# Variants of a minibinder against a bacterial aryl-sulfate sulfotransferase

The target is a bacterial aryl-sulfate sulfotransferase, or possibly one domain of it: MCNVYVKADPMLYESRTRSLRVHGVITTVRLENLFWDVLHDIAERENLTTSQFVVKLYDELTTLRGEVTNFASFLRVCCLRYLASSERERTAAPEAKGQAAAPLRQIKSA

The starting binder is: NNLPPDIETPEQREELILLMARAAEAAIQEMRARGLDIDYAEVDRIVQQVVDDFHAAVREARQ

Here is the predicted structure of the unmutated complex.
């Protein structure tokens, strides 16, 4: 079950800026609370904090593309692909599933 | 009505999130079908339009 459903907070569409340490550089990311909640849910499945997970995604994106542009948009799209994958998993056989929590693999195959 | 709006129900929010996810997937598939790299900013803009349209519809249904 996605934690987004249990957070009927009107602040869901409000944006928050968080500072992240990426290889010693402080980077800021502005995202709606909806996406921070999704990132937290994914990170928990990976036994990571939200910050650790976001840094991991930054590294993977840098590896794939050599630089990072539009990182906030990348994160939003990753969240949405995760949610789409999770929804497909709920309507398909449950057996197909632990992989839905690994959006990096899906991003790489795209 | 004079409070900051969160006018959708949890069920409508679930529907919106699903629509956002489907719109992102459709946009990505279109870009790939055209041989384009994924333009995350463009996908993001498409999804935001879905959000704006959904909220407009919810607001009207509640009037």
């Amino acid at each position: 079950m996605c934690n987004v459903y249990v957070k009927a907070d009107p602040m869901l569409y409000e944006s928050r800026t968080r500072s992240l340490r990426v290889h010693g550089v402080i980077t800021t990311v502005r995202l709606e609370n909806l996406f921070w909640d999704v990132l937290h849910d994914i990170a928990e499945r990976e036994n990571l904090t939200t910050s650790q997970f976001v840094v991991k995604l930054y590294d993977e994106l840098t590896t794939l593309r050599g630089e990072v542009t539009n990182f906030a948009s990348f994160l939003r799209v990753c969240c949405l692909r995760y949610l789409a994958s999770s929804e497909r998993e709920r309507t398909a056989a449950p057996e197909a599933k632990g992989q839905a929590a690994a959006p990096l693999r899906q991003i790489k195959s795209a | 009505n004079n409070l900051p709006p969160d006018i959708e129900t949890p069920e409508q929010r679930e529907e919106l999130i699903l629509l956002m996810a489907r719109a992102a997937e459709a946009a990505i598939q279109e870009m790939r079908a055209r041989g384009l790299d994924i333009d995350y900013a463009e996908v993001d803009r498409i999804v935001q339009q879905v959000v704006d349209d959904f909220h407009a519809a919810v607001r009207e249904a509640r009037q």

Every structure here is predicted, and every verdict on binding is computed from those structures rather than measured.

1. Problem: The starting binder serves as the first template, the design to beat. This variant changes alanine 21 to valine, tyrosine 40 to leucine and histidine 55 to valine. Ala21 touches target Ala84, Tyr40 lies against target Ser73, Phe74 and Val77, and His55 meets target Tyr13. Is predicted binding preserved? Solution: No, it is greatly reduced, and the template stays. The variant has no reliable placement on the target, and the effects of the three changes cannot be separated.

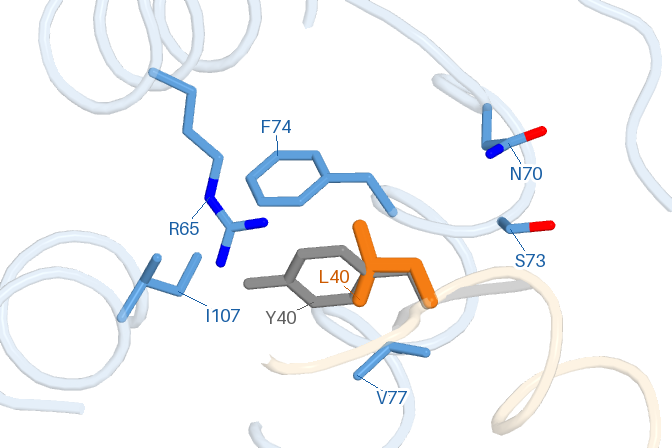
Tyrosine 40 to leucine, overlaid on the template's pose near target Ser73, Phe74 and Val77, with the old side chain gray, the new one orange and target residues blue. Each close-up shows one of several predicted models, with close polar atoms joined by dashes; the text counts only contacts that most of the models share.

2. Problem: Leucine 16, in the binder's first helix, rests against target Tyr13. How does changing leucine 16 to asparagine fare against the template? Solution: It is predicted to fare about equally and is not kept. Asn16 only grazes Tyr13, and binder His55 loses that ring, while binder Arg32 gains a hydrogen bond to the backbone of target Ser109. The leucine's hydrophobic contact seems dispensable.

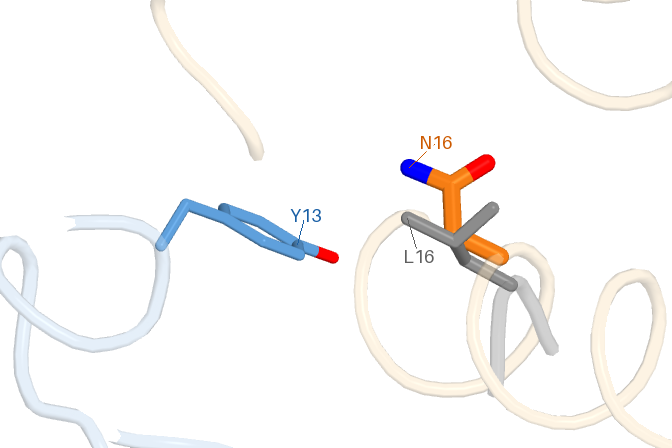
Leucine 16 to asparagine, beside target Tyr13.

3. Problem: This variant changes aspartate 6 to phenylalanine, at a binder loop position that brushes target Pro10. Would dropping it mean missing a better binder? Solution: No, it is predicted to bind about the same, so the template stands. Phe6 settles against target Pro10 and Tyr13, and binder Glu25 gains a salt bridge to target Arg81. Extra packing from a possibly flexible loop appears to add little.

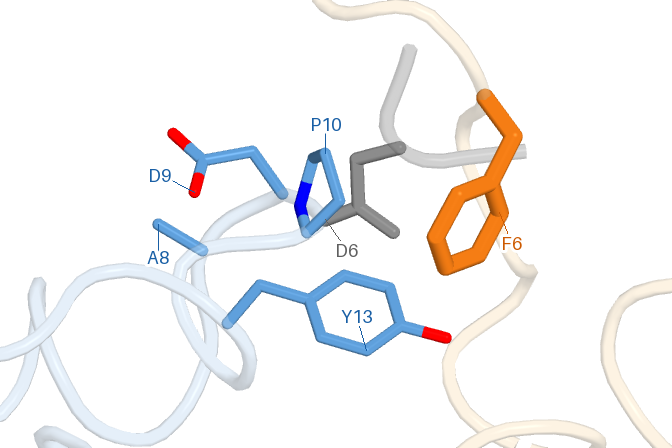
Aspartate 6 to phenylalanine, near target Pro10 and Tyr13.

4. Problem: Tyrosine 40, in the binder's second helix, covers target Ser73, Phe74 and Val77. How would you rate changing tyrosine 40 to tryptophan? Solution: Very harmful, most likely, according to the prediction, and it is set aside. No dependable bound arrangement emerges. Both residues are aromatic, so the likely trouble is that the larger double ring does not fit against this target helix.

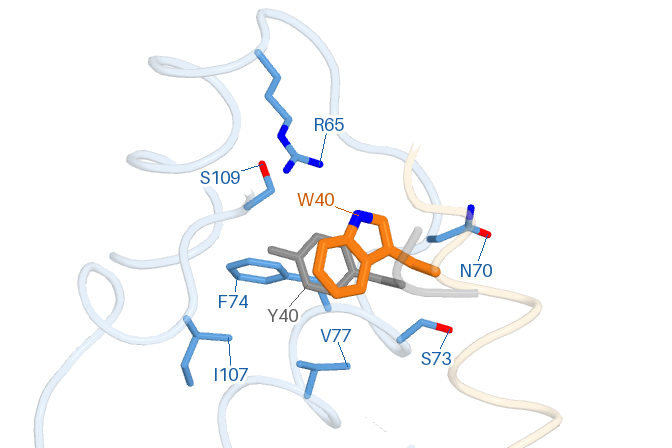
Tyrosine 40 to tryptophan, among target Arg65, Ser73, Phe74 and Val77.

5. Problem: Isoleucine 17, in the binder's first helix, sits against target Leu34 and Leu83. Is binding preserved on changing isoleucine 17 to tyrosine? Solution: No, predicted binding is reduced, and isoleucine stays. Tyr17 keeps the contact with Leu34 but loses Leu83. A compact, branched hydrocarbon probably suits these two leucines better than a long ring with a polar tip.

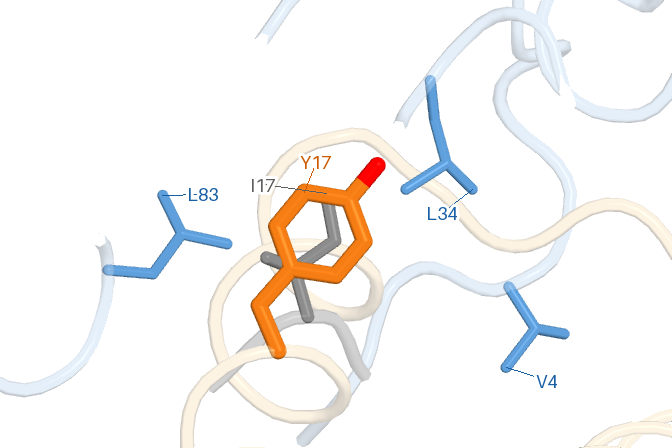
Isoleucine 17 to tyrosine, with target Val4, Leu34 and Leu83.

6. Problem: This variant changes aspartate 6 to glycine, proline 10 to alanine and tyrosine 40 to tryptophan. Binder Asp6 skims target Pro10, binder Pro10 skims target Ala8, and Tyr40 contacts target Ser73, Phe74 and Val77. How does it compare with the template? Solution: It fares far worse in the prediction and is discarded. Its position on the target is uncertain. Trp40 alone was similarly damaging, so it could account for the whole loss.

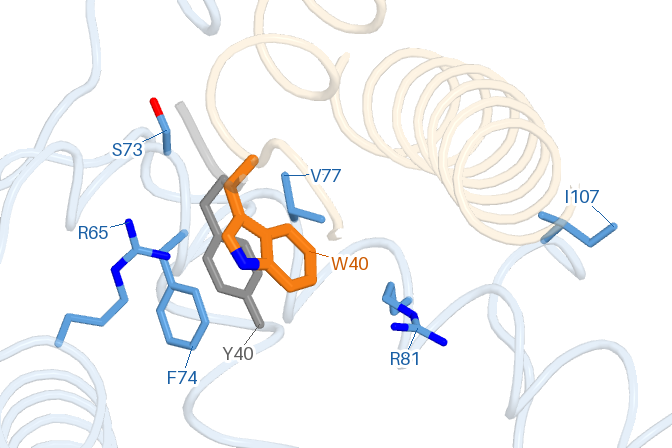
Tyrosine 40 to tryptophan, near target Ser73, Phe74, Val77 and Arg81.

7. Problem: The changes are glutamate 14 to aspartate, leucine 16 to methionine and aspartate 44 to alanine. Glu14 touches target Tyr5 and pairs with target Arg90, and Leu16 meets target Tyr13. Asp44 hydrogen-bonds to target Ser73 and forms a salt bridge with target Arg76. Would dropping this variant forfeit a better binder? Solution: No, drop it; predicted binding declines steeply. No trustworthy complex is modelled. Disturbing polar contacts on both binder helices at once may be responsible, but no single change can be blamed.

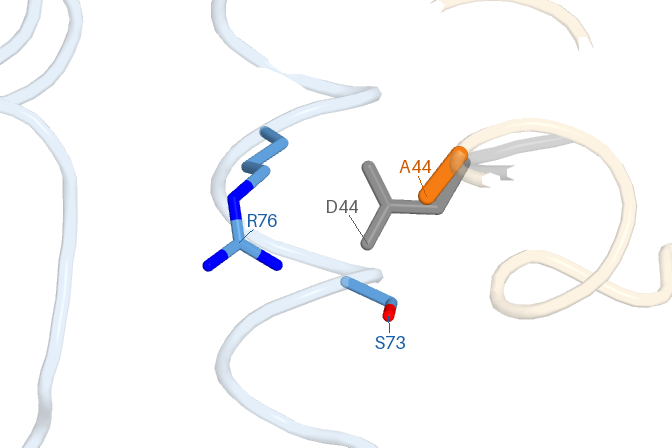
Aspartate 44 to alanine, overlaid on the template's pose beside target Ser73 and Arg76.

8. Problem: This variant changes isoleucine 17 to leucine, tyrosine 40 to tryptophan and alanine 41 to aspartate. Ile17 contacts target Leu34 and Leu83, Tyr40 covers target Ser73, Phe74 and Val77, and Ala41 just reaches target Asn70 and Ser73. How would you rate the set? Solution: Very harmful to predicted binding, so the template remains. The binder finds no convincing placement. Trp40 is again a sufficient explanation, which leaves the other two changes unjudged.

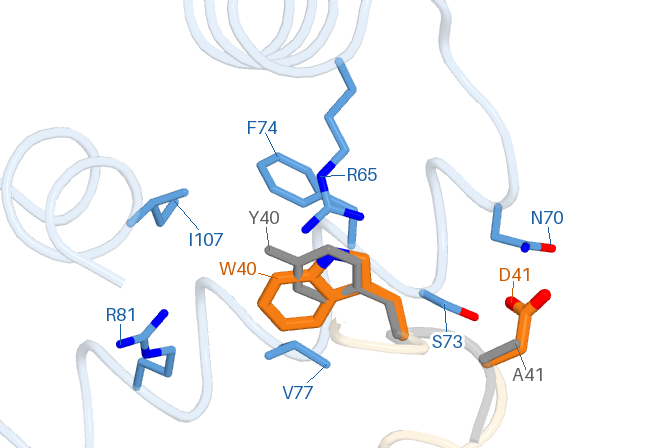
Tyrosine 40 to tryptophan and alanine 41 to aspartate, overlaid on the template's pose near target Asn70, Ser73, Phe74 and Val77.

9. Problem: The changes are aspartate 6 to isoleucine, glutamate 8 to methionine and valine 47 to aspartate. Asp6 brushes target Pro10, Glu8 hydrogen-bonds to target Tyr13, and Val47, in the second helix, leans on target Leu80. Is binding preserved? Solution: No, it is predicted to fall sharply, and the variant is rejected. It cannot be placed with confidence. A charge beside hydrophobic Leu80 is a plausible cause, though the loop changes may contribute.

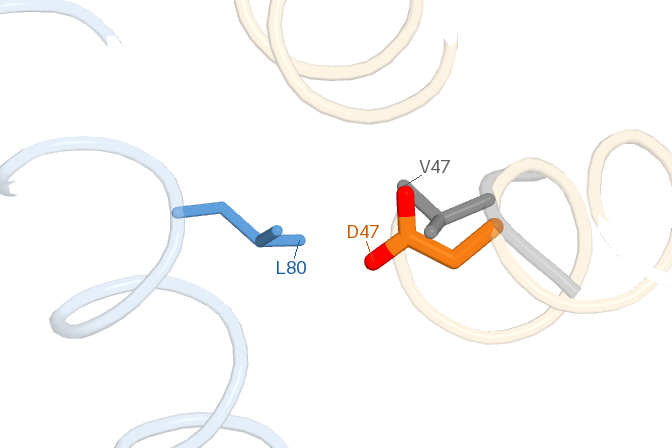
Valine 47 to aspartate, overlaid on the template's pose beside target Leu80.

10. Problem: Alanine 41, in the binder's second helix, makes only glancing contact with target Asn70 and Ser73. How does changing alanine 41 to aspartate fare by itself? Solution: It is predicted to fare better and becomes the template. Asp41 hydrogen-bonds to both residues, which a methyl group cannot do, and these bonds probably explain the gain. In variant 8, Trp40 evidently masked any benefit.

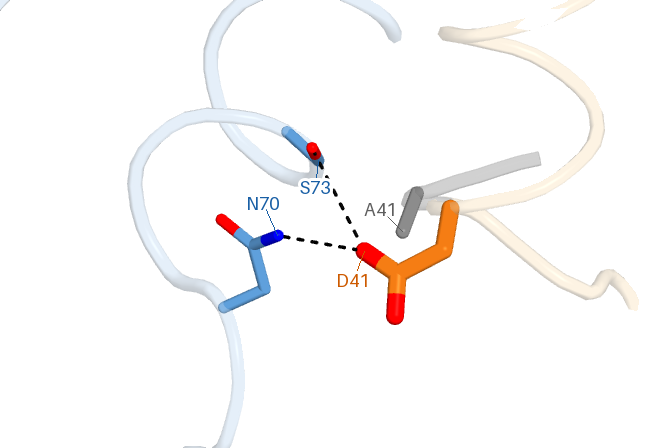
Alanine 41 to aspartate, beside target Asn70 and Ser73.

11. Problem: This variant changes proline 5 to valine, isoleucine 17 to valine and aspartate 41 to histidine. Pro5 touches target Pro10, Ile17 now touches target Tyr5 and Leu34, and Asp41 bonds to target Asn70 and Ser73. Would leaving it out mean missing a better binder? Solution: No, leave it out; computed binding declines. Val5 meets target Tyr13, Val17 retains both partners, and His41 touches Asn70 without either hydrogen bond. Losing those bonds is a likely contributor, although that change is not isolated.

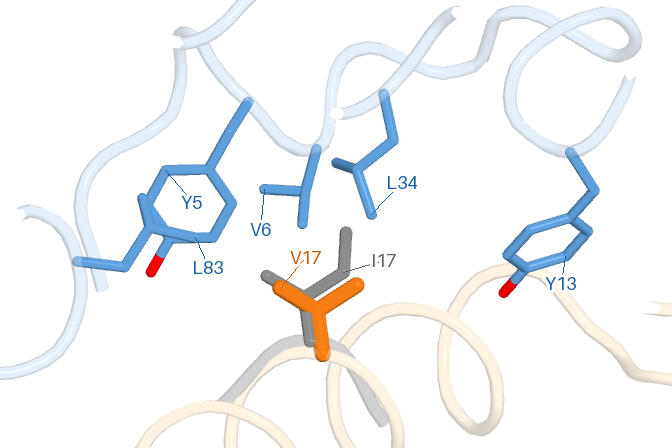
Isoleucine 17 to valine, with target Tyr5, Leu34 and Leu83.

12. Problem: The changes are leucine 3 to arginine, glutamate 14 to aspartate and isoleucine 17 to leucine. In this template Leu3 touches target Tyr13, Glu14 has no consistent partner, and Ile17 meets target Tyr5 and Leu34. How would you rate them? Solution: Harmful, most likely; predicted binding drops and the template holds. Arg3 and Asp14 make no lasting contact, and Leu17 keeps only Leu34. The binder shifts, losing its Arg13 bond to target Ala8 and its Arg22 salt bridge to target Glu87. Reduced hydrophobic packing may let it slip.

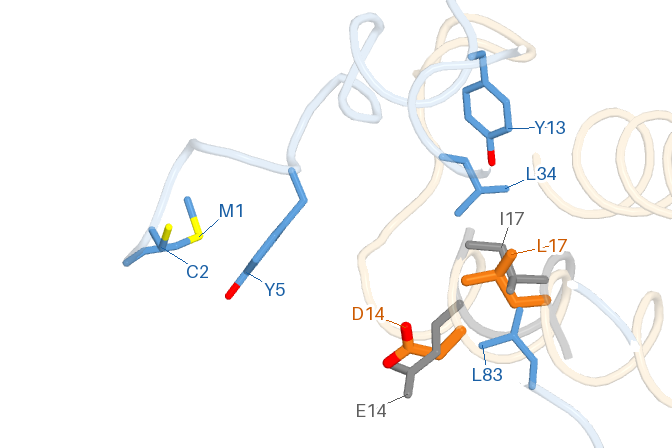
Isoleucine 17 to leucine and glutamate 14 to aspartate, near target Tyr5, Tyr13, Leu34 and Leu83.

13. Problem: Isoleucine 28, in the binder's first helix, presses against target Arg81. Is binding preserved on changing isoleucine 28 to alanine? Solution: Preserved and improved, by prediction, and this variant becomes the template. Ala28 still touches Arg81, so the contacts alone do not explain the gain. Perhaps a smaller neighbor leaves the long, charged arginine more room.

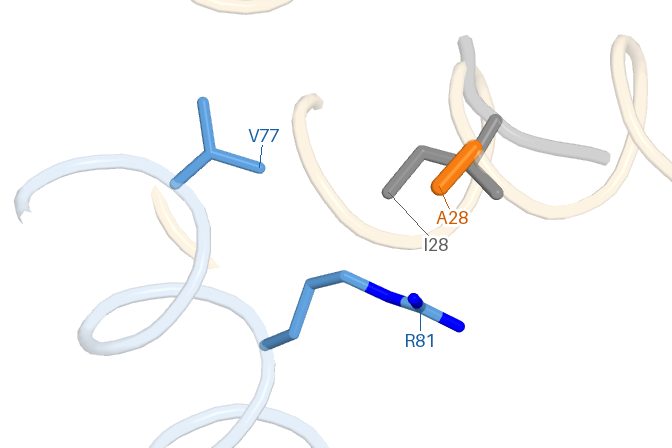
Isoleucine 28 to alanine, beside target Val77 and Arg81.

14. Problem: Arginine 32, farther along the same binder helix, hydrogen-bonds to the backbone of target Ser109. How does changing arginine 32 to glutamate fare? Solution: It fares about equally in the prediction and is not adopted. Glu32 forms a salt bridge with target Arg81 in place of the backbone bond. One polar interaction seems to be traded for another of similar worth.

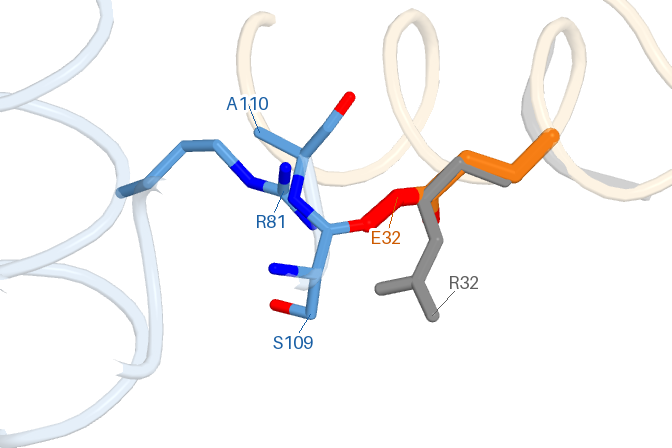
Arginine 32 to glutamate, with target Arg81, Ser109 and Ala110.

15. Problem: This variant changes arginine 13 to asparagine. Arg13, early in the binder's first helix, hydrogen-bonds to the backbone of target Ala8 and lies against target Ala8, Pro10 and Tyr13. Would dropping the variant mean missing a better binder? Solution: No, drop it; expected binding declines severely. The modelled binder has no settled position. Asparagine is probably too short to supply the same bond and packing, and it also lacks the positive charge.

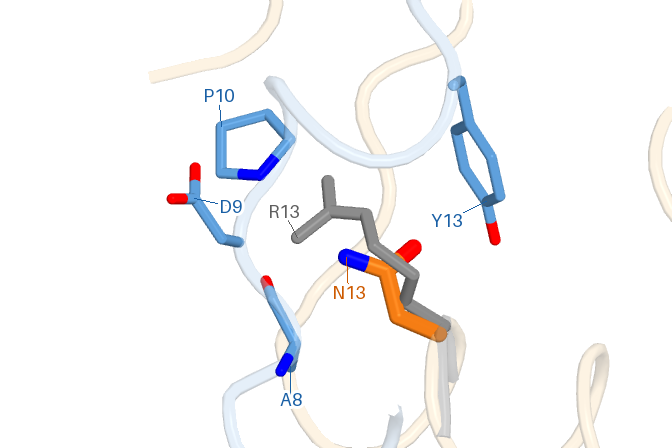
Arginine 13 to asparagine, overlaid on the template's pose near target Ala8, Asp9, Pro10 and Tyr13.

16. Problem: The changes are glutamate 8 to leucine, aspartate 37 to leucine and aspartate 44 to tyrosine. Glu8 hydrogen-bonds to target Tyr13, and Asp37, in the loop between the helices, grazes target Arg65 and Ala110. Asp44 bonds to target Ser73 and pairs with target Arg76. How would you rate the set? Solution: Beneficial, most likely; predicted binding improves, and all three enter the template. Leu8 only skims target Asp9 and Leu12, Leu37 rests against Arg65, and Tyr44 spreads over target Phe35, Arg76 and Leu80. The added packing plausibly outweighs the lost polar bonds, but the credit belongs to the combination.

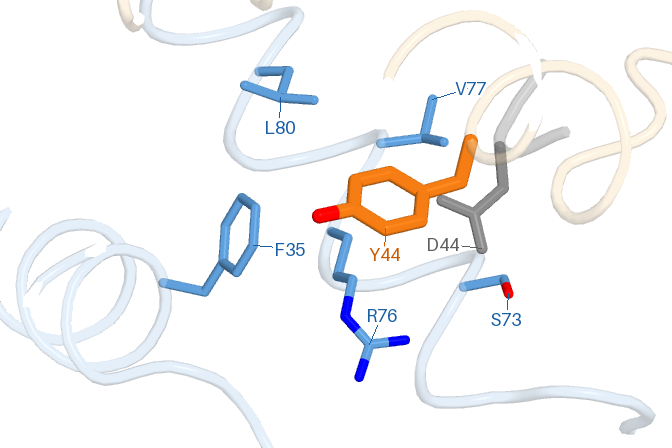
Aspartate 44 to tyrosine, among target Phe35, Ser73, Arg76 and Leu80.

17. Problem: In the new template, binder Arg32 still bonds to the backbone of target Ser109. Is binding preserved on changing arginine 32 to glutamate here? Solution: Yes, predicted binding is essentially preserved, and the template keeps arginine. Glu32 both pairs with target Arg81 and hydrogen-bonds to Ser109. These interactions may be exposed to water, which would limit their value.

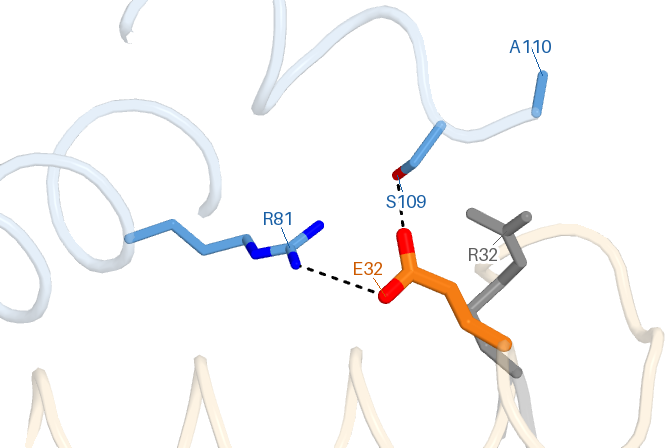
Arginine 32 to glutamate, near target Arg81, Ser109 and Ala110.

18. Problem: Binder Tyr40 now hydrogen-bonds to target Arg65 and contacts it along with target Ser73, Phe74 and Val77. How does changing tyrosine 40 to glutamine fare? Solution: It is predicted to fare far worse, so tyrosine stays. Gln40 still reaches Ser73, Phe74 and Val77 but loses Arg65, and the backbone bond from binder Ile38 to Arg65 goes too. The tyrosine's ring and hydroxyl probably hold that arginine in place for the loop.

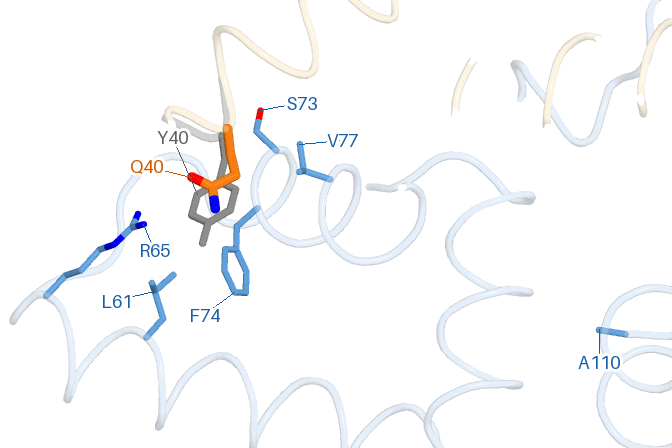
Tyrosine 40 to glutamine, among target Arg65, Ser73, Phe74 and Val77.

19. Problem: This variant changes isoleucine 38 to aspartate, at the binder loop residue whose backbone hydrogen-bonds to target Arg65. Would leaving it out forfeit a better binder? Solution: No, leave it out; predicted binding declines greatly. No reliable complex results. The contacts do not explain this, since aspartate has the same backbone and might even attract arginine. The isoleucine side chain may help maintain the loop's shape.

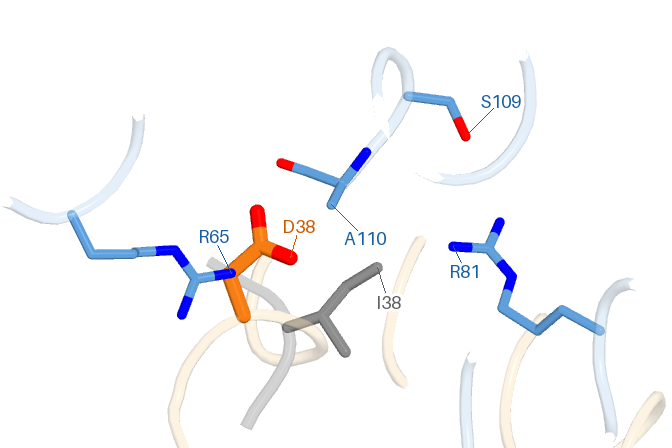
Isoleucine 38 to aspartate, overlaid on the template's pose near target Arg65, Arg81, Ser109 and Ala110.

The best design overall is variant 16, which is predicted to bind far better than the start. It carries glutamate 8 to leucine, isoleucine 28 to alanine, aspartate 37 to leucine, alanine 41 to aspartate and aspartate 44 to tyrosine.

Its sequence is: NNLPPDILTPEQREELILLMARAAEAAAQEMRARGLLIDYDEVYRIVQQVVDDFHAAVREARQ

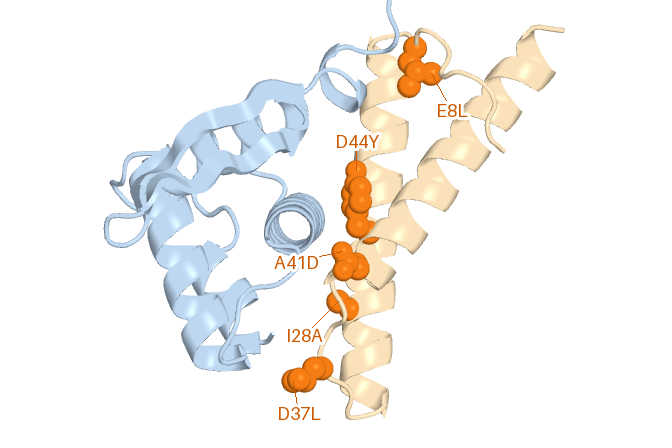
The whole final complex, with the target pale blue, the binder pale orange and the side chains that differ from the start as orange spheres.

The predictions favor a binder that fits closely around target Arg65, Asn70 and the helix bearing Ser73, Phe74 and Val77. Binder position 40 calls for tyrosine, whose ring supplies packing and whose hydroxyl can hydrogen-bond. Around it, they favor isoleucine at 38 and an aspartate at 41 that bonds to target Asn70 and Ser73. Binder Tyr44, Leu37 and Leu8 are favored as a group, and binder Val47 joins Tyr44 against the hydrophobic target Leu80.

Along the binder's first helix, the predictions favor a long arginine at 13 facing the target loop around Asp9, a branched isoleucine at 17 against target Leu34, and a small alanine at 28 beside target Arg81. Binder positions 6, 16 and 32 tolerate the single changes tried, with no clear gain even where new contacts form. The predictions argue against tryptophan or glutamine at 40, asparagine at 13, tyrosine at 17 and aspartate at 38, and, less certainly because it comes only in combination, against a negative charge at 47.